# Changing a nanobody at its interface with a GIY-YIG protein

The target is a GIY-YIG domain-containing protein from a Marinilabiliales bacterium, possibly just one domain of it: MKTMYVYILQCNDSTYYTGVTNDIERRLAEHSSGVNKTCYTYKRRPVKLLFFESYSDAVIAIEYEKKIKRWSRRKKEALIKGEYESLPKLSKKHFKS

The starting binder is a nanobody (VHH) of 113 residues: QVQLQESGGGLVQPGGSLRLSCAASGTVDYIYIMGWYRQAPGKERELVASIQNNGSTKYAESVEGRFTISRDNVKNTLYLQMNSLKPEDTAMYYCRDISTMSWGQGTQVTVSS

Predicted complex (target, then binder):
């Protein structure tokens, strides 16, 4: 199985960006260096990695990224802080890293 | 910009213990994700352990059960407790602010014999 990472960045304008990748180091470097001028984060650098979680199943990771991306700011912040009681239930995570 | 300063390295016998510290300075912002990396001569730098603000930790398989990462958010200090040290743990150990991809200067750990 291929490890996938769901992650949250904080942009310079304090907005959040949610993504999924198989290489968190490379992806963070790409956001920071501005390789893709059309990416949401390009105009909003510098960025900080605030959260990531690994998944052993890419389909699960992509589905969670889609769900988390649509969460309110408050829910994303709860996830970043580990305040899970206020979050919608997610399936038991099947990654064990 | 954050500055990272490691300490606590040194020479130790096999089976011994060391505690590394990493002081973060130059920032008033919370540091969200930090880790320890190491690089032995002739090898690539590798992740040893990481810790996130939400309490999630991760360890390299080679150190799991022997090393413990922790942080003190009041002091903005990251720790690595290294127990049951082996000669193959000999390396330069680096603190890293993973959130901003910033490196410390490194502290040498040598497990002799």
């Amino acid at each position: 199985m291929k490890t996938m990472y769901v992650y949250i960045l904080q942009c310079n304008d304090s907005t959040y960006y949610t993504g999924v990748t198989n290489d968190i180091e490379r992806r963070l470097a790409e956001h920071s260096s501005g390789v893709n001028k059309t990416c949401y984060t390009y105009k909003r650098r510098p960025v900080k990695l605030l959260f990531f979680e690994s998944y052993s199943d890419a389909v699960i990771a992509i589905e969670y990224e889609k769900k988390i991306k649509r969460w309110s700011r408050r829910k994303k912040e709860a996830l970043i802080k580990g305040e899970y009681e206020s979050l919608p239930k997610l399936s038991k995570k099947h990654f064990k890293s | 910009q954050v500055q990272l300063q490691e300490s606590g390295g040194g020479l130790v016998q096999p089976g011994g213990s060391l505690r590394l510290s990493c002081a973060a300075s130059g920032t008033v912002d919370y540091i969200y994700i930090m880790g320890w990396y190491r690089q032995a001569p002739g090898k690539e730098r590798e992740l040893v352990a990481s810790i996130q603000n939400n309490g999630s930790t991760k360890y390299a398989e080679s150190v799991e059960g022997r090393f413990t990462i922790s942080r003190d958010n009041v002091k903005n200090t990251l720790y690595l407790q290294m127990n049951s040290l082996k000669p193959e743990d000999t390396a330069m150990y680096y603190c890293r602010d993973i959130s901003t991809m910033s490196w410390g200067q490194g502290t040498q750990v040598t497990v002799s014999s």

Residues are numbered sequentially along each chain, without an antibody numbering scheme. All structures and binding effects here are inferred by computation, and none has been observed experimentally.

The site centres on the target's strand from Lys48 to Phe52. Helices flank it, contributing Glu25, Leu28 and Ala29 on one side and Ile80, Lys81 and Tyr84 on the other. The binder meets this surface with its three variable loops, CDR1 to CDR3, and part of its framework. Each round alters the template, meaning the best design so far, and is judged against it.

## 1. Position 53

Changing asparagine 53 to arginine, in CDR2, has a favorable predicted effect on binding. The asparagine only grazes the target's Ile80 and Lys81, whereas the arginine packs against Lys81. This brings positive charges together, but contact between the long hydrocarbon stems may outweigh the repulsion. Arg53 enters the template.

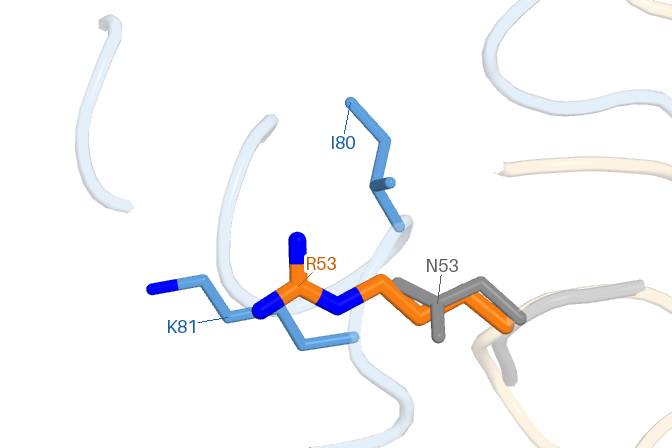
Asparagine 53 to arginine near the target's Ile80 and Lys81, with the old side chain gray, the new one orange and target residues blue. In every panel, a dashed line is a polar contact in that particular model; a bond that most other predictions lack is treated as absent in the text.

## 2. Positions 32 and 99

Relative to the template, tyrosine 32 to phenylalanine in CDR1, together with serine 99 to threonine in CDR3, is predicted to strongly disfavor complex formation. Tyr32 normally rests on the target's Leu50 and Ile80, while Ser99 hydrogen-bonds to the backbone of its Leu49. The variant has no reliably modelled binding position, so we cannot tell whether the missing hydroxyl, the added methyl or both are responsible. Neither change is kept.

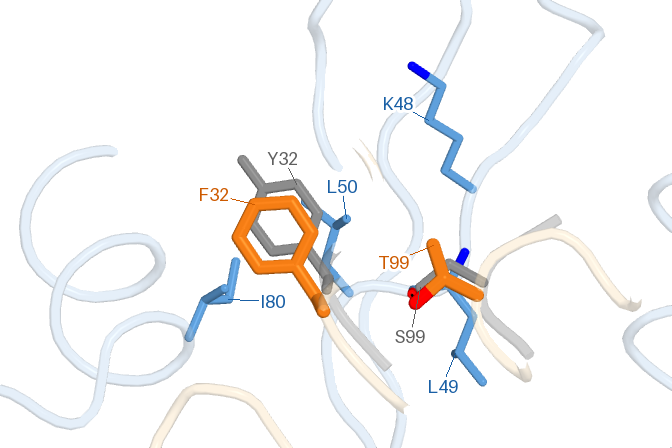
Tyrosine 32 to phenylalanine and serine 99 to threonine, with the target's Lys48, Leu49, Leu50 and Ile80.

## 3. Position 54

The computed outcome of asparagine 54 to isoleucine, in CDR2, is a greatly destabilized complex. The asparagine makes a backbone-to-backbone hydrogen bond with the target's Ile80 and also hydrogen-bonds to its Tyr84. With isoleucine, no trustworthy docked arrangement emerges. A branched, nonpolar side chain may disturb the loop shape that supports those bonds. Asn54 stays.

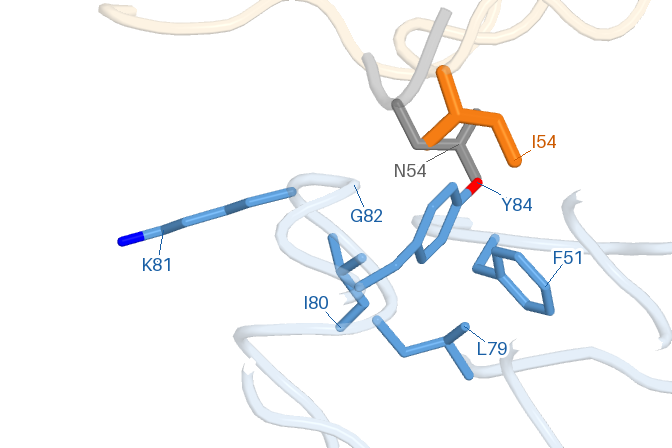
Asparagine 54 to isoleucine beside the target's Ile80, Lys81 and Tyr84.

## 4. Positions 30 and 56

Put simply, tyrosine 30 to histidine in CDR1, with serine 56 to tyrosine in CDR2, is expected to make the binder stick less tightly. Tyr30 has no consistent contact, and histidine only brushes the target's Lys48. Where Ser56 skims the target's Glu53, tyrosine packs on Phe51, Glu53 and Tyr84.

Elsewhere, the binder's Tyr32 gains packing on Lys48 and its Asn54 bonds to the Leu79 backbone, but its Asp29 loses a salt bridge with Lys48. That loss may offset the gains, though neither change can be singled out. Both are dropped.

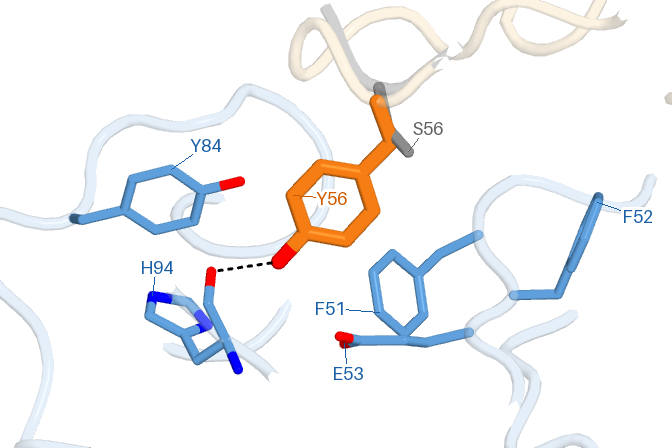
Serine 56 to tyrosine near the target's Phe51, Glu53 and Tyr84.

## 5. Position 101

Were the binder to take on methionine 101 to glutamine, in CDR3, predicted binding would hardly change. Methionine lies against the target's Leu28 and Ala29, and glutamine keeps the Leu28 contact. A polar side chain of similar length apparently serves about as well. The template retains Met101.

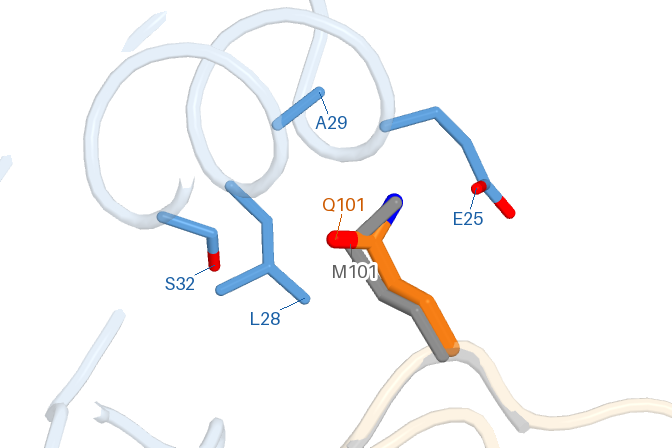
Methionine 101 to glutamine beside the target's Leu28 and Ala29.

## 6. Positions 33 and 53

According to the prediction, the variant with isoleucine 33 to valine in CDR1 and arginine 53 to leucine in CDR2 binds better than the template. Isoleucine spans the target's strand from Leu49 to Phe52, while the smaller valine packs only on Leu49. Leucine preserves the packing on the target's Lys81 without a competing positive charge, and the binder's framework Tyr37 gains packing on Glu25. Relief of repulsion is a plausible reason, but the credit cannot be divided. Both changes are carried forward.

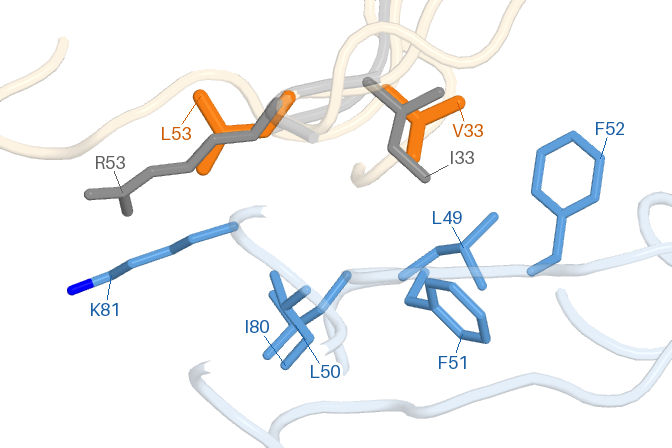
Isoleucine 33 to valine and arginine 53 to leucine, with the target's Leu49 to Phe52, Ile80 and Lys81.

## 7. Position 56

The predicted effect of serine 56 to asparagine, in CDR2, is essentially nil. A glancing contact with the target's Glu53 becomes a hydrogen bond. At the rim of an interface, such a bond may simply replace one made with water. Ser56 remains.

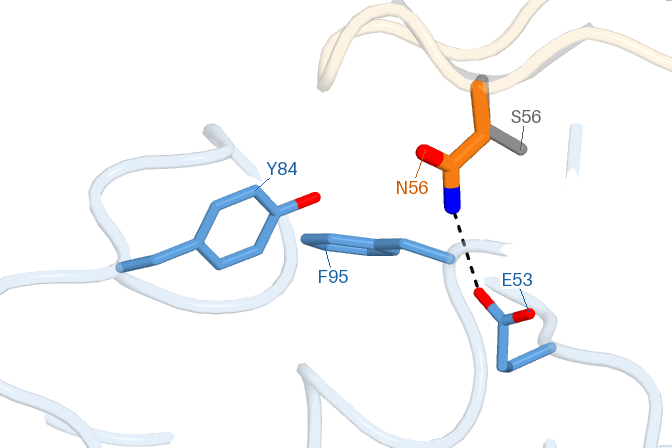
Serine 56 to asparagine near the target's Glu53 and Tyr84.

## 8. Position 52

Against the template, glutamine 52 to proline, in CDR2, seems in the model to heavily disfavor complex formation. Glutamine both packs on the target's Phe52 and hydrogen-bonds to its backbone. Proline keeps the packing but cannot donate a hydrogen bond, and its ring may distort the loop. A new bond from the binder's Ser56 to Glu53 does not appear to compensate. The change is discarded.

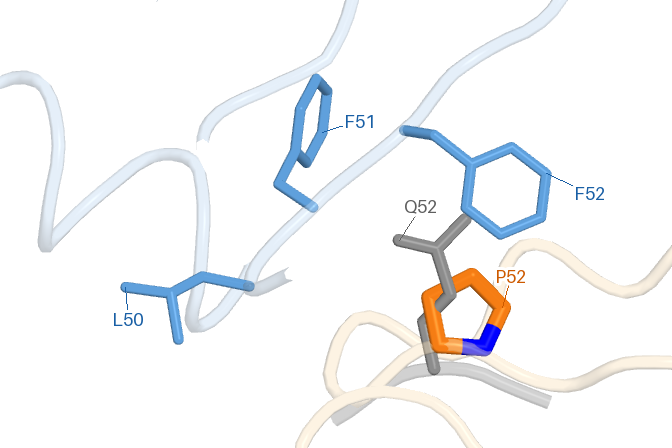
Glutamine 52 to proline against the target's Leu50, Phe51 and Phe52.

## 9. Position 58

Changing lysine 58 to arginine, in CDR2, leaves the computed stability of the complex about the same. Lysine hydrogen-bonds to the target's Tyr5, whereas arginine packs on Phe52 and bonds to Ser54. The exchange looks roughly even, and Lys58 stays.

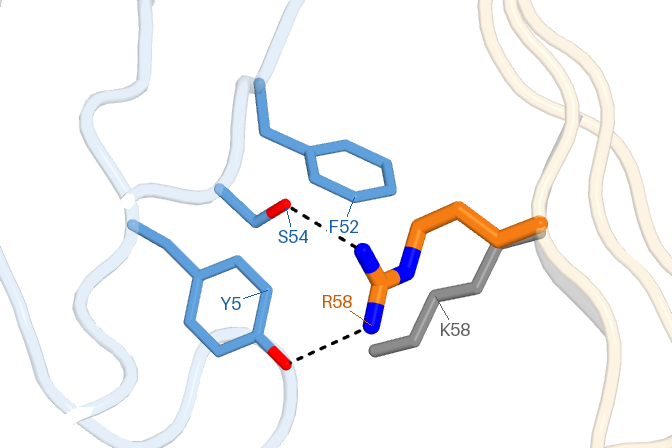
Lysine 58 to arginine among the target's Tyr5, Phe52 and Ser54.

## 10. Position 54

In short, asparagine 54 to tyrosine, in CDR2, is predicted to make the binder stick far less tightly. In the current template, the asparagine packs on the target's Lys81. Tyrosine spreads across Phe51, Ile80, Lys81, Gly82 and Tyr84, but the binder loses Tyr37's packing on Glu25 and Lys58's bond to Tyr5. The ring may shift the whole binder as it makes room for itself. As with isoleucine, a bulkier, more hydrophobic residue seems to fit poorly here, and Asn54 is retained.

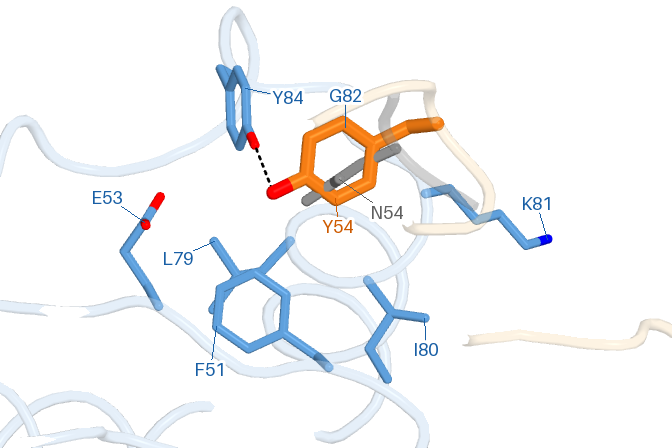
Asparagine 54 to tyrosine near the target's Phe51, Ile80, Lys81, Gly82 and Tyr84.

## 11. Positions 53 and 98

Were the binder to adopt leucine 53 to valine in CDR2 and isoleucine 98 to leucine in CDR3, the expected result would be a large loss of binding. Valine gives up the packing on the target's Lys81 and merely brushes Ile80. Either residue at 98 only skims the target's Leu28 and Leu49.

The binder's Ser99 also stops packing on Leu49, and its Lys58 trades Tyr5 for Phe52 and Ser54. Valine may be too short to reach Lys81, but the change at 98 could contribute too. Neither is kept.

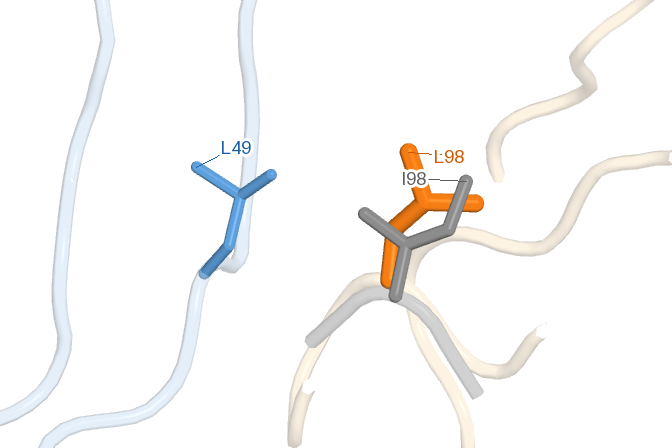
Isoleucine 98 to leucine near the target's Leu49.

## 12. Position 50

By the prediction, the serine 50 to alanine variant, altered in CDR2, binds much as the template does. Serine makes only marginal contact with the target's Phe52, and alanine makes none that lasts. The hydroxyl appears to add little, and the template is unchanged.

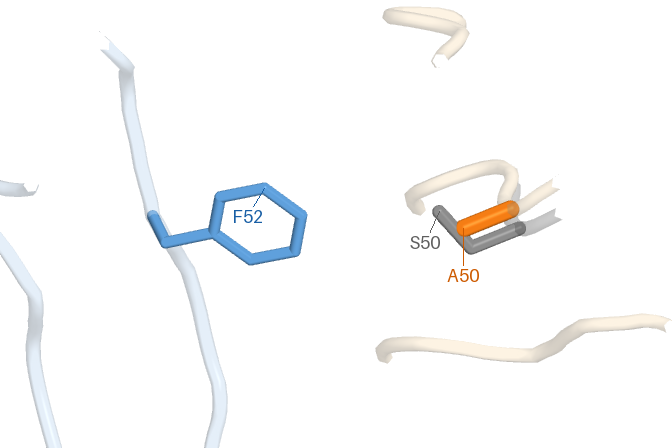
Serine 50 to alanine near the target's Phe52.

## 13. Position 32

The computed effect of tyrosine 32 to tryptophan, in CDR1, is strongly unfavorable. Both rings pack on the target's Leu50 and Ile80, but with tryptophan the binder's Tyr37 loses its packing on Glu25. The larger ring may nudge the binder out of position, although the contacts hardly explain so large a drop. Tyr32 stays.

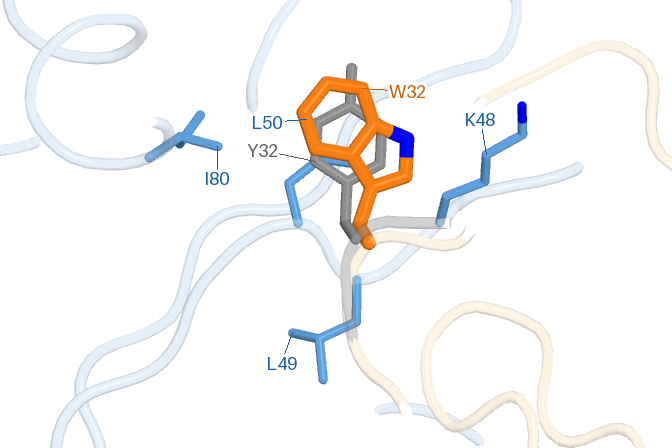
Tyrosine 32 to tryptophan against the target's Leu50 and Ile80.

## 14. Position 28

Compared with the template, valine 28 to isoleucine, in CDR1, is predicted to leave complex formation practically unaffected. Neither side chain holds a contact with the target, so the extra carbon probably has nothing to pack on. Val28 is retained.

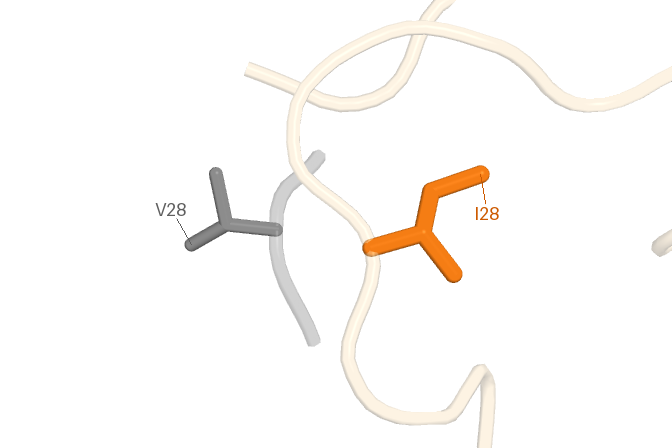
Valine 28 to isoleucine, with no target residue close enough to draw.

## 15. Position 31

The modelled outcome of isoleucine 31 to leucine, in CDR1, is a more stable complex. Neither residue touches the target consistently, so the contacts do not explain this. Moving the side chain's branch point might help the loop present the binder's neighbouring Tyr32 and Val33. Leu31 joins the template.

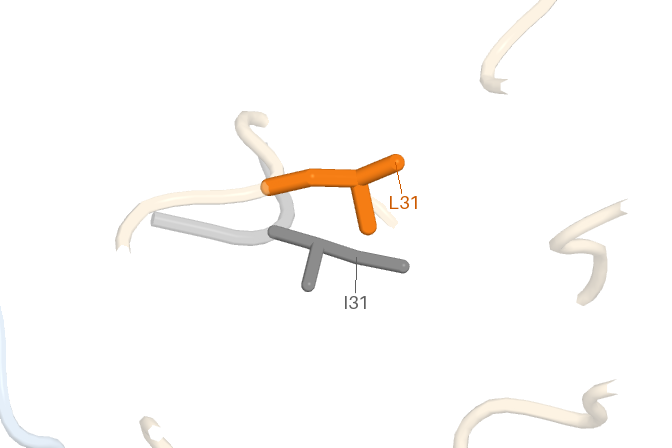
Isoleucine 31 to leucine, with no target residue near enough to show.

## 16. Position 99

Simply put, serine 99 to phenylalanine, in CDR3, is expected to make the binder stick much less tightly. Serine nestles against the target's Leu49 and hydrogen-bonds to its backbone, in part through its own backbone. The variant yields no dependable bound structure. So close an approach probably leaves little spare room, which would also fit the threonine result in round 2. Ser99 stays.

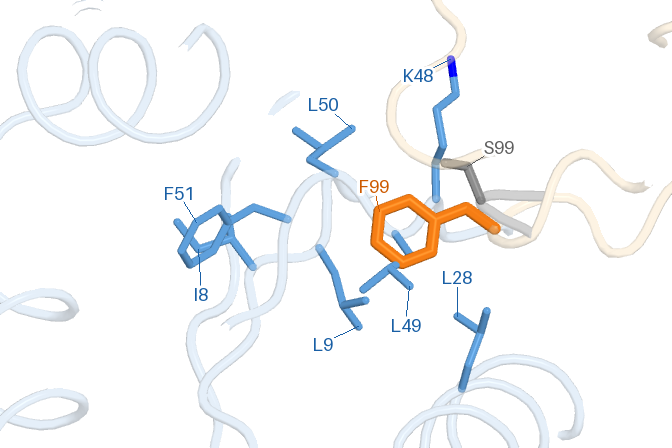
Serine 99 to phenylalanine, with the variant laid onto the earlier design's pose near the target's Leu28, Lys48 and Leu49.

## 17. Position 33

If the binder took on valine 33 to serine, in CDR1, predicted binding would fall sharply. In this template, valine packs on the target's Leu49 and Phe52. Serine scarcely reaches either, and the binder's Tyr37 loses its packing on Glu25. This hydrophobic patch seems to need a nonpolar partner, which both valine and the original isoleucine provide. Val33 is kept.

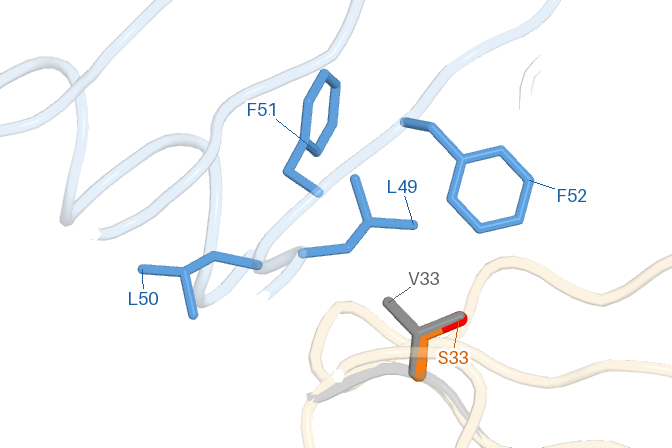
Valine 33 to serine facing the target's Leu49 and Phe52.

## 18. Position 56

According to the prediction, serine 56 to asparagine, in CDR2, gives a variant that binds about as well as the current template. Serine now brushes the target's Ser97, and asparagine again hydrogen-bonds to Glu53. As in round 7, competition from water may cancel the benefit. Ser56 remains.

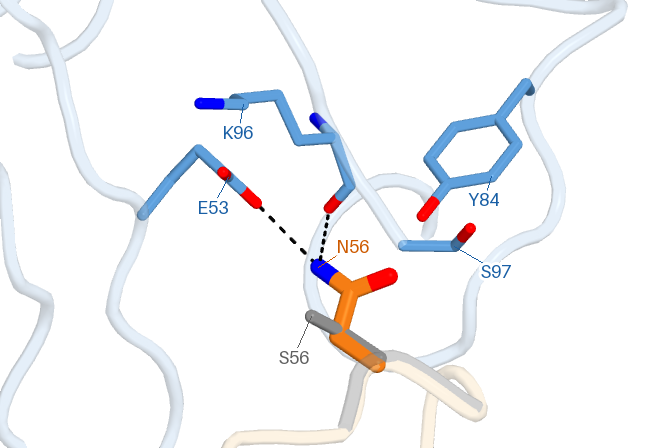
Serine 56 to asparagine near the target's Glu53 and Ser97.

## What this target wants from a binder

The best design overall is the template from round 15: QVQLQESGGGLVQPGGSLRLSCAASGTVDYLYVMGWYRQAPGKERELVASIQLNGSTKYAESVEGRFTISRDNVKNTLYLQMNSLKPEDTAMYYCRDISTMSWGQGTQVTVSS

It differs from the start by isoleucine 31 to leucine, isoleucine 33 to valine and asparagine 53 to leucine. It is predicted to bind far better, and its interface is modelled with confidence.

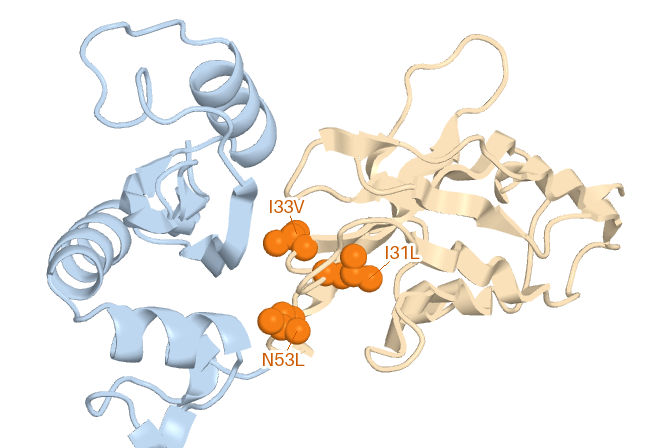
The whole final complex, with the target pale blue, the binder pale orange and the side chains that differ from the start as orange spheres.

Along the target's strand, the predictions favor a close fit with hydrogen bonds to the backbone, from the binder's small Ser99 to Leu49 and its Gln52 to Phe52. They favor a compact hydrophobic residue at binder position 33, over Leu49 and Phe52, and tyrosine at 32, over Lys48, Leu50 and Ile80. Leucine is preferred at 31, for reasons that remain unclear.

Near the target's Ile80 and Lys81, the predictions favor asparagine at binder position 54 and a side chain at 53 long enough to pack on the lysine, with uncharged leucine in the best design. On the other flank, the binder's Tyr37 hydrogen-bonds to Glu25 and its Arg96 forms a salt bridge with it, though neither was varied. Binder positions 28, 50, 56, 58 and 101 tolerate the modest changes tried singly, with no clear predicted gain.

The predictions argue against extra bulk at 32, 54 or 99, proline at 52 and serine at 33. They also give no reason to chase added contacts alone, since a side chain can touch more of this target while the complex as a whole fares worse.